# Tuning a minibinder against diheme cytochrome c

The target was diheme cytochrome c, or possibly a single domain of it. Its binding site combined strands, helices and neighboring loops, and the design facing it was a minibinder of 81 residues.

Target sequence: MKIKVLKEFYDKKEGVMRYVGDTFIVNQERYREIYENLKAYCSQCHWIEEVKEVKEDGHSTKTSKNSVRDKHTNKR

Starting binder: GIRFTLDGREYEAGDGEFPLEYDGRPYYARKMEERAYRDKNGRRRTELLLELDFADKSEQPEDVAQILSLIFDENGRIIEQ

The two are predicted to dock like this:
Amino acid sequence: MKIKVLKEFYDKKEGVMRYVGDTFIVNQERYREIYENLKAYCSQCHWIEEVKEVKEDGHSTKTSKNSVRDKHTNKR
Amino acid sequence: GIRFTLDGREYEAGDGEFPLEYDGRPYYARKMEERAYRDKNGRRRTELLLELDFADKSEQPEDVAQILSLIFDENGRIIEQ
């Protein structure tokens, strides 16, 4: 899952600074660990949030035939 | 290291950790980053990022630490935290 940093903290496990606006990938256990442990410093603060990526069906049944840009950028 | 006054107490952020009280709670602080820059109005600023660990190690999470950001004006006064 992808999370976004809302308030700066130091990630001791990874040895890195996490700045406001940073995003990084974690599993559910690591998310819960970070979420719960940051409460020790400020329980009322919003430290992190989950970024829900929109999964899009990347094809249309009504195709435009002339655009090669789809082939160039469709793997982003 | 950089000397500063916070809530009437004087500190120096050197190469090691130092005791610091913040928001009524005791910490050991360590300098993570110090940088000089100019703000949007061209004024000289210094940013200091401190890692704060609880002085009571029984409360200390193993995996994360709070960051305290201090912004100083050209005279060394804190203008943002």

On the target, strands supplied F9, Y10, D11 and M17, while helices supplied R30, E33, I34, N37, L38, A40 and Y41. Loop residues E8, K12, K13, Y19 and W47 completed the site.

A script chose replacements in the binder, and each variant was built on the best design so far and compared with it. Every structure, gain, loss and neutral result here was a computational estimate, not a measurement.

## 1. R25E and F54R

The replacements R25E and F54R, on neighboring binder strands, came out far behind the starting design in the prediction. R25 had hydrogen-bonded to the backbone of target A40, whereas glutamate found no lasting partner. F54 had rested against target A40 and Y41; arginine kept only Y41, adding a hydrogen bond to its backbone. Binder Y27 also lost Y41. A poorer fit around this helix may explain the drop, though neither replacement was tested alone.

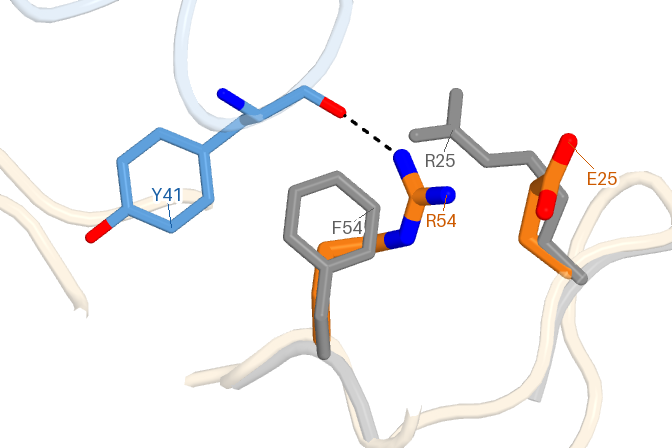
R25E and F54R near target Y41, with the old binder laid onto the new pose, old side chains gray, new ones orange and target residues blue. Dashes in these pictures mark polar contacts in a single prediction; the text follows the consensus of the predictions, so the two can differ.

## 2. D63R and Q66I

Pairing D63R in a binder loop with Q66I in the following strand put the variant far behind. D63 had formed a salt bridge with target R30, and arginine bridged to target E33 instead, keeping the backbone bond to target K12. Isoleucine touched target Y41 and W47, as glutamine had. Losing the R30 pairing was a plausible cost.

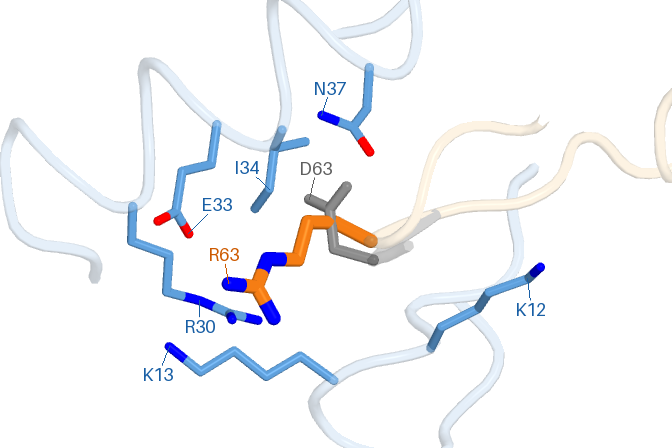
D63R among target K12, K13, R30, E33, I34 and N37.

## 3. D63N and Q66N

With D63N and Q66N, the design came out behind. Asparagine resembles aspartate without the charge, and at position 63 it kept the backbone bond to target K12 but lost the salt bridge to target R30. N66 still met target Y41 and W47. This again suggested a role for the negative charge, although the shorter side chain at 66 could have contributed.

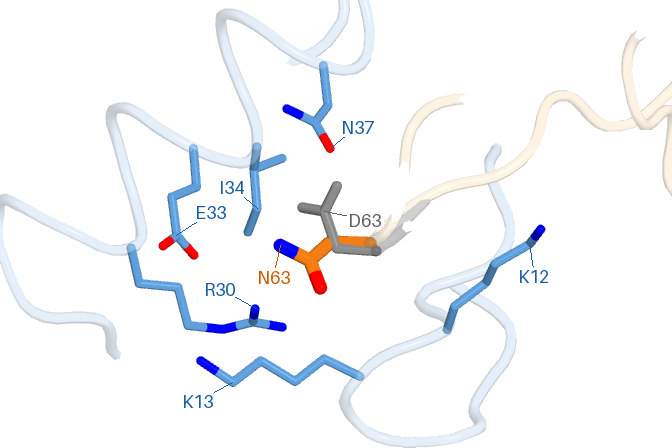
D63N with target K12, R30, E33 and N37 among its neighbors.

## 4. M32R and F54P

The strand replacements M32R and F54P finished about level with the starting design and were not kept. M32 had leaned on target Y10; arginine added a hydrogen bond there and reached target M17. Proline at 54 retained target Y41 but gave up A40, and binder R25 and Y27 lost their contacts with that helix. Gains in one patch may have offset losses in the other.

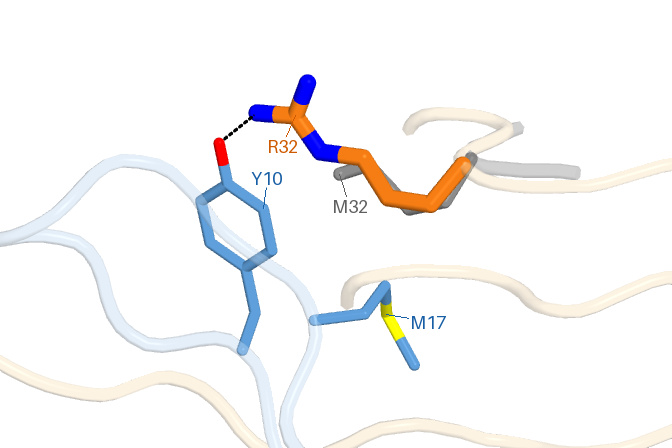
M32R beside target Y10 and M17.

## 5. D63E

On its own, D63E came out about even in the prediction, so aspartate stayed. The longer acid preserved the salt bridge to target R30 and the backbone bond to target K12, while its hydrogen bond to target N37 now came from the backbone. Position 63 apparently tolerated extra length when the charge remained.

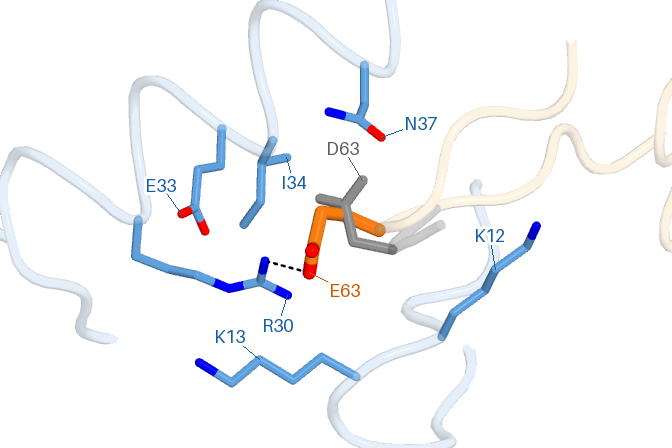
D63E and nearby target residues, including K12, R30, E33 and N37.

## 6. D63E and A65Y

Combining D63E with A65Y left the variant behind. Binder A65 had made a backbone-to-backbone hydrogen bond with target Y10, the kind that joins adjacent strands. Tyrosine kept it and pressed against target Y10 and K12, but binder E51 and D53 lost their salt bridges to K12. Since D63E alone had been neutral, the bulky ring was the likelier cause.

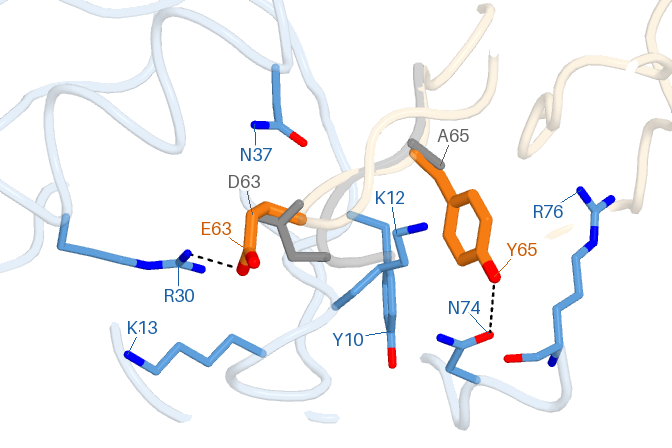
D63E and A65Y with target residues including Y10, K12, R30 and N37, the old binder laid onto the new pose.

## 7. E51R

The charge reversal E51R came out ahead in the prediction and became the best design so far. On its binder strand, glutamate had touched target Y10 and formed a salt bridge with target K12. Arginine stayed against Y10 but placed a positive charge near the lysine, which would ordinarily be unfavorable. Binder P61 gained a backbone hydrogen bond to K12, yet that bond had also appeared in variants that fell behind. The contacts did not readily explain the gain.

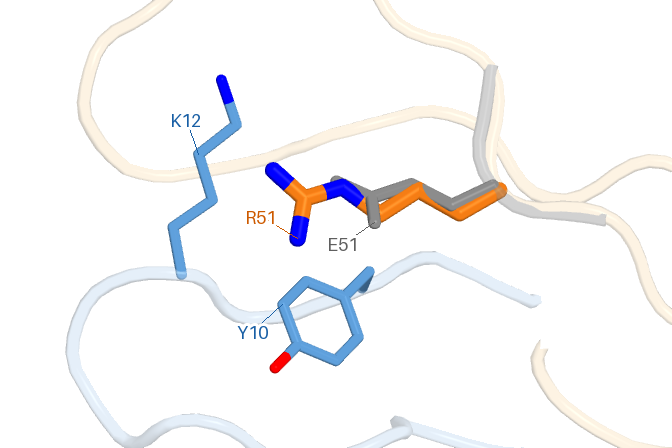
E51R next to target Y10 and K12.

## 8. D53N and E62R

Added to the design carrying R51, D53N and E62R came out behind. Strand residue 53 traded its salt bridge with target K12 for a hydrogen bond, while loop residue 62 only grazed K12 before and after. Both replacements removed negative charge near this lysine, which may have made the surroundings less welcoming to it.

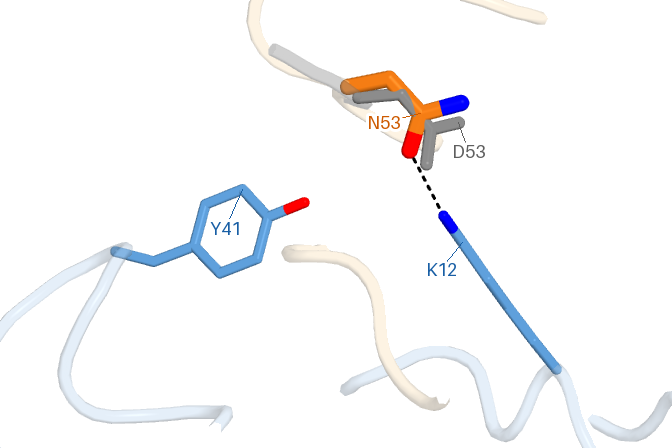
D53N with target K12 and Y41.

## 9. F54L and A65W

F54L with A65W also fell behind. Leucine preserved phenylalanine's contacts with target A40 and Y41. Tryptophan kept the backbone bond at 65 and lay against target Y10 and K12, while binder R51 lost Y10 and binder Y27 lost Y41. As with tyrosine, a large ring at 65 may have crowded its neighbors, though the leucine's share was unknown.

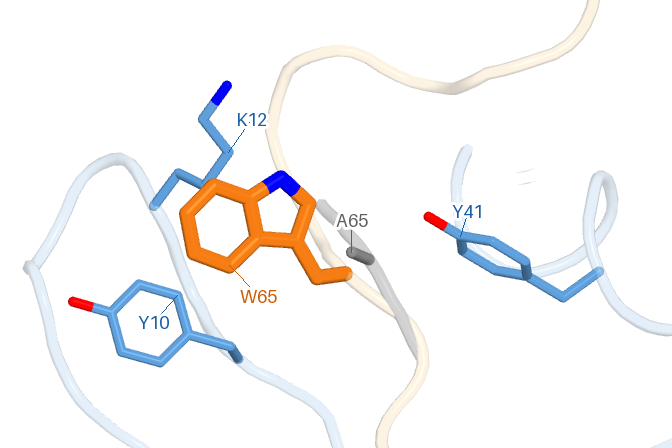
A65W near target Y10, K12 and Y41, with the old binder laid onto the new pose.

## 10. E62D and E80A

The loop replacements E62D and E80A came out ahead, and both were carried forward with R51. Residue 62 merely brushed target K12 as either acid, and residue 80 had no persistent target contact in either form. Binder V64 recovered a contact with target I34 seen in the starting design. A subtle shift of the loop was possible, but the cause remained unclear.

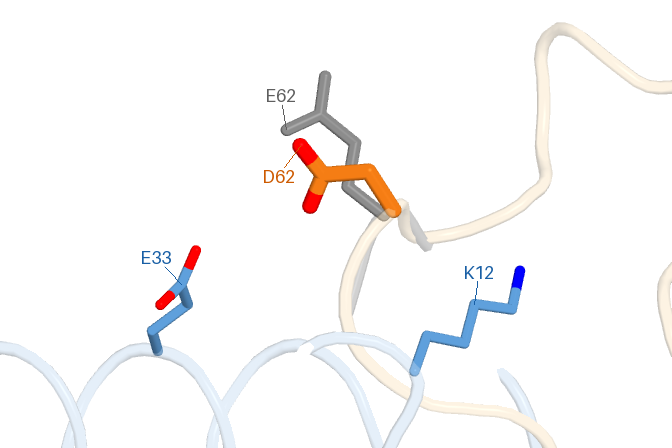
E62D alongside target K12 and E33.

## 11. R35L and F54S

The prediction placed R35L and F54S, both on binder strands, behind the best design so far. Leucine reached target R76, where arginine had made no regular contact. Serine, however, lost phenylalanine's hold on target A40 and Y41. A small polar side chain probably could not cover this largely nonpolar patch.

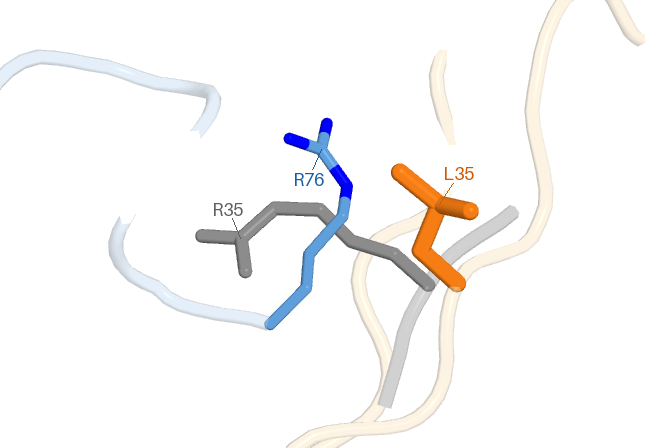
R35L beside target R76.

## 12. A65F and Q66A

A variant carrying A65F and Q66A came out behind. Phenylalanine kept the backbone bond and settled against target Y10 and K12, while binder R51 lost Y10 and binder D53 lost its salt bridge to K12. Alanine at 66 still touched target Y41 and W47, with less side chain to offer. Every aromatic tried at 65 had now coincided with lost contacts nearby, consistent with crowding.

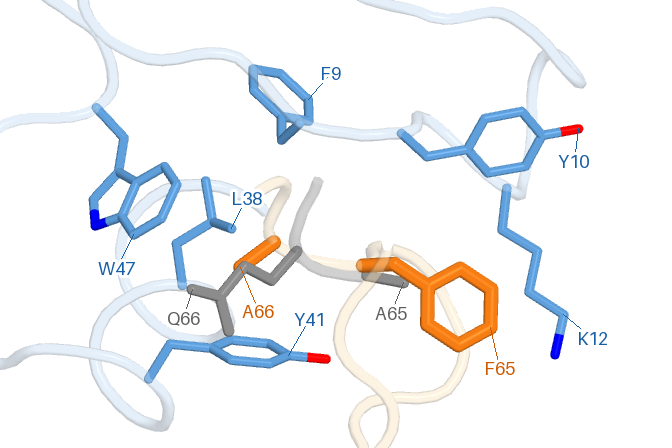
A65F and Q66A among target F9, Y10, K12, L38, Y41 and W47.

## 13. A65P and Q66L

Together, A65P and Q66L landed far behind. The binder could not be placed reliably on the target, so there were no new contacts to interpret. Proline lacks a backbone amide hydrogen and fits poorly within strands, so it may have disrupted the pairing of binder A65 with target Y10. The effect of leucine could not be separated out.

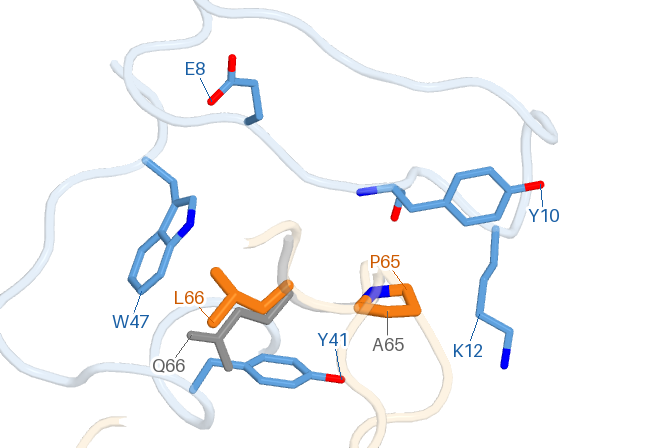
A65P and Q66L with target E8, Y10, K12, Y41 and W47.

## 14. I67V

I67V ran about level with the best design so far and was not adopted. Valine, one carbon smaller, met the same target residues as isoleucine: E8, F9, Y10 and M17. Both side chains are branched, nonpolar and comfortable in strands, which probably made them interchangeable here.

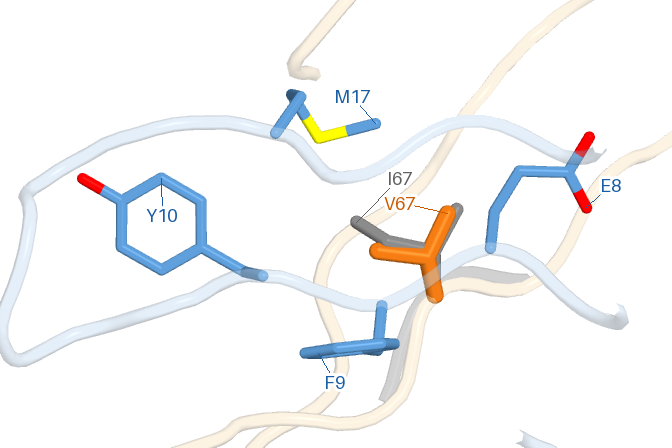
I67V against target E8, F9, Y10 and M17.

## 15. Q60T and Q66M

Q60T and Q66M came out ahead in the prediction, and both joined the best design so far. Loop residue 60 remained peripheral, skimming target K12 and now Y41. Methionine took over glutamine's contacts with target Y41 and W47, and binder D63 gained a backbone hydrogen bond to target R30. A flexible, sulfur-containing side chain plausibly suited those aromatic rings, although threonine may have contributed too.

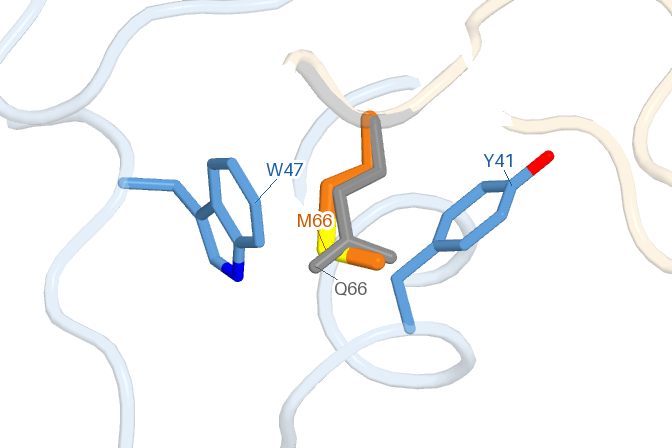
Q66M beside target Y41 and W47.

## 16. T60E and A80E

Introducing T60E and restoring the original glutamate with A80E set the design behind. E60 formed a salt bridge with target K12, which threonine had scarcely reached, while binder R51 lost its packing against that lysine. Residue 80 still had no target partner. The new bridge may have disturbed the arrangement around K12, or the cost may have come from position 80.

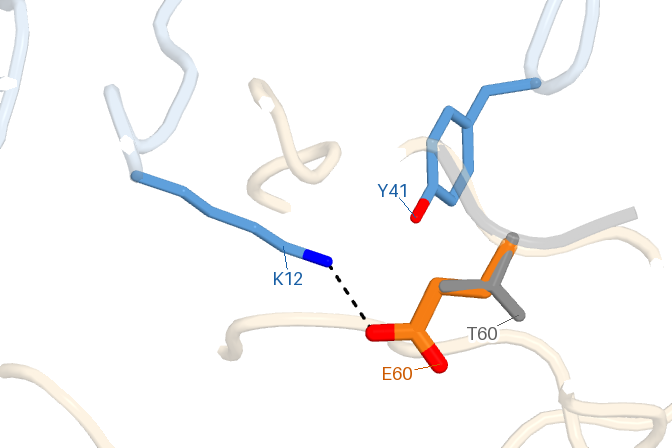
T60E near target K12 and Y41.

## 17. I67P

The single replacement I67P came out far behind. Proline retained contacts with target E8, F9 and M17 but lost Y10. Binder M32 also lost target M17, and binder E33 its hydrogen bond to target Y19. Because the similarly sized valine had been tolerated, distortion of the strand was a likelier explanation than lost bulk.

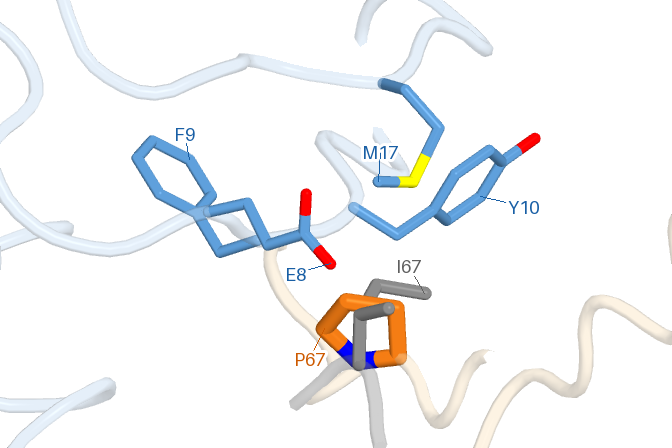
I67P with target E8, F9, Y10 and M17.

## 18. P61Y and M66W

With P61Y and M66W, the variant finished far behind in the prediction. P61 had nestled against target N37 and Y41; tyrosine touched target A40 instead, keeping the backbone bond to target K12. Tryptophan still met target Y41 and W47, but binder D63 lost its backbone bond and packing with target R30. Removing the rigid proline, adding bulk, or both may have reshaped the loop.

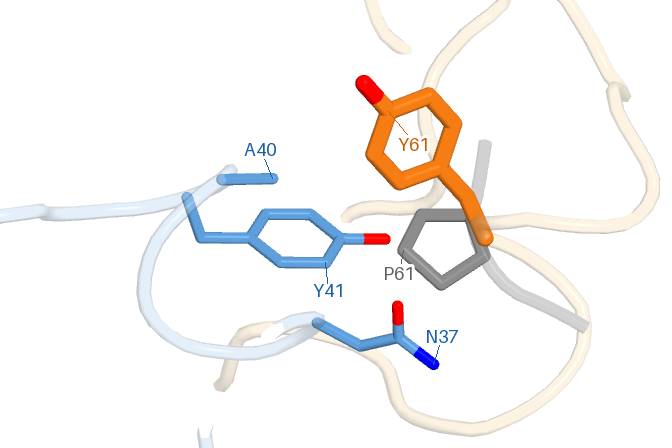
P61Y near target N37, A40 and Y41.

## 19. Y37F

Y37F came out about even and was not kept. This binder strand position made no sustained target contact with either ring, so removing the hydroxyl presumably changed little at the interface.

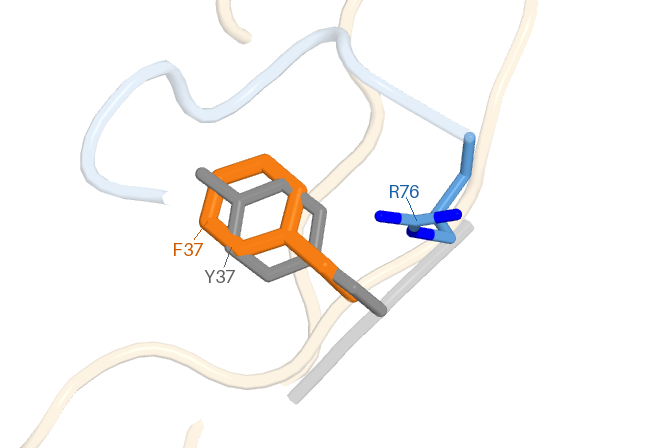
Y37F with target R76.

## The final design

The overall best was variant 15, carrying E51R, Q60T, E62D, Q66M and E80A. It came out far ahead of the starting design in the prediction, with a confidently modelled interface.

Final binder: GIRFTLDGREYEAGDGEFPLEYDGRPYYARKMEERAYRDKNGRRRTELLLRLDFADKSETPDDVAMILSLIFDENGRIIAQ

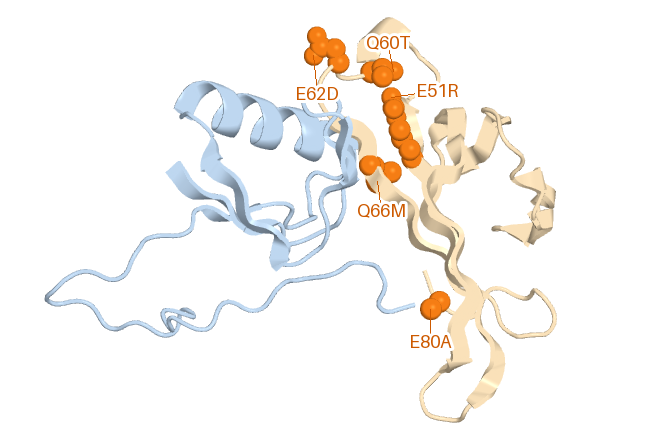
The final complex, with the target pale blue, the binder pale orange and side chains that differ from the start as orange spheres.

## What this target wants from a binder

The predictions favored an interface centered on binder positions 61 to 67. In the loop, that meant proline at 61 and an acid at 63, facing target R30. In the strand, it meant a small alanine at 65, backbone-paired with target Y10, methionine at 66 against target Y41 and W47, and isoleucine or valine at 67. Binder V64, never varied, covered target F9, I34, N37 and L38.

Around this core, the favored design kept nonpolar F54 against target A40 and Y41, supported by binder R25 and Y27, and acidic D53 beside target K12. Arginine was preferred to glutamate at binder position 51, despite that nearby lysine.

The predictions argued against proline at 67 and, on evidence from paired replacements, against proline or aromatic rings at 65, serine at 54, large rings at 61 and 66 together, and removing the acids at 53 or 63. Extra contacts alone were a poor guide: the favored designs preserved the strand pairing and the packing around it.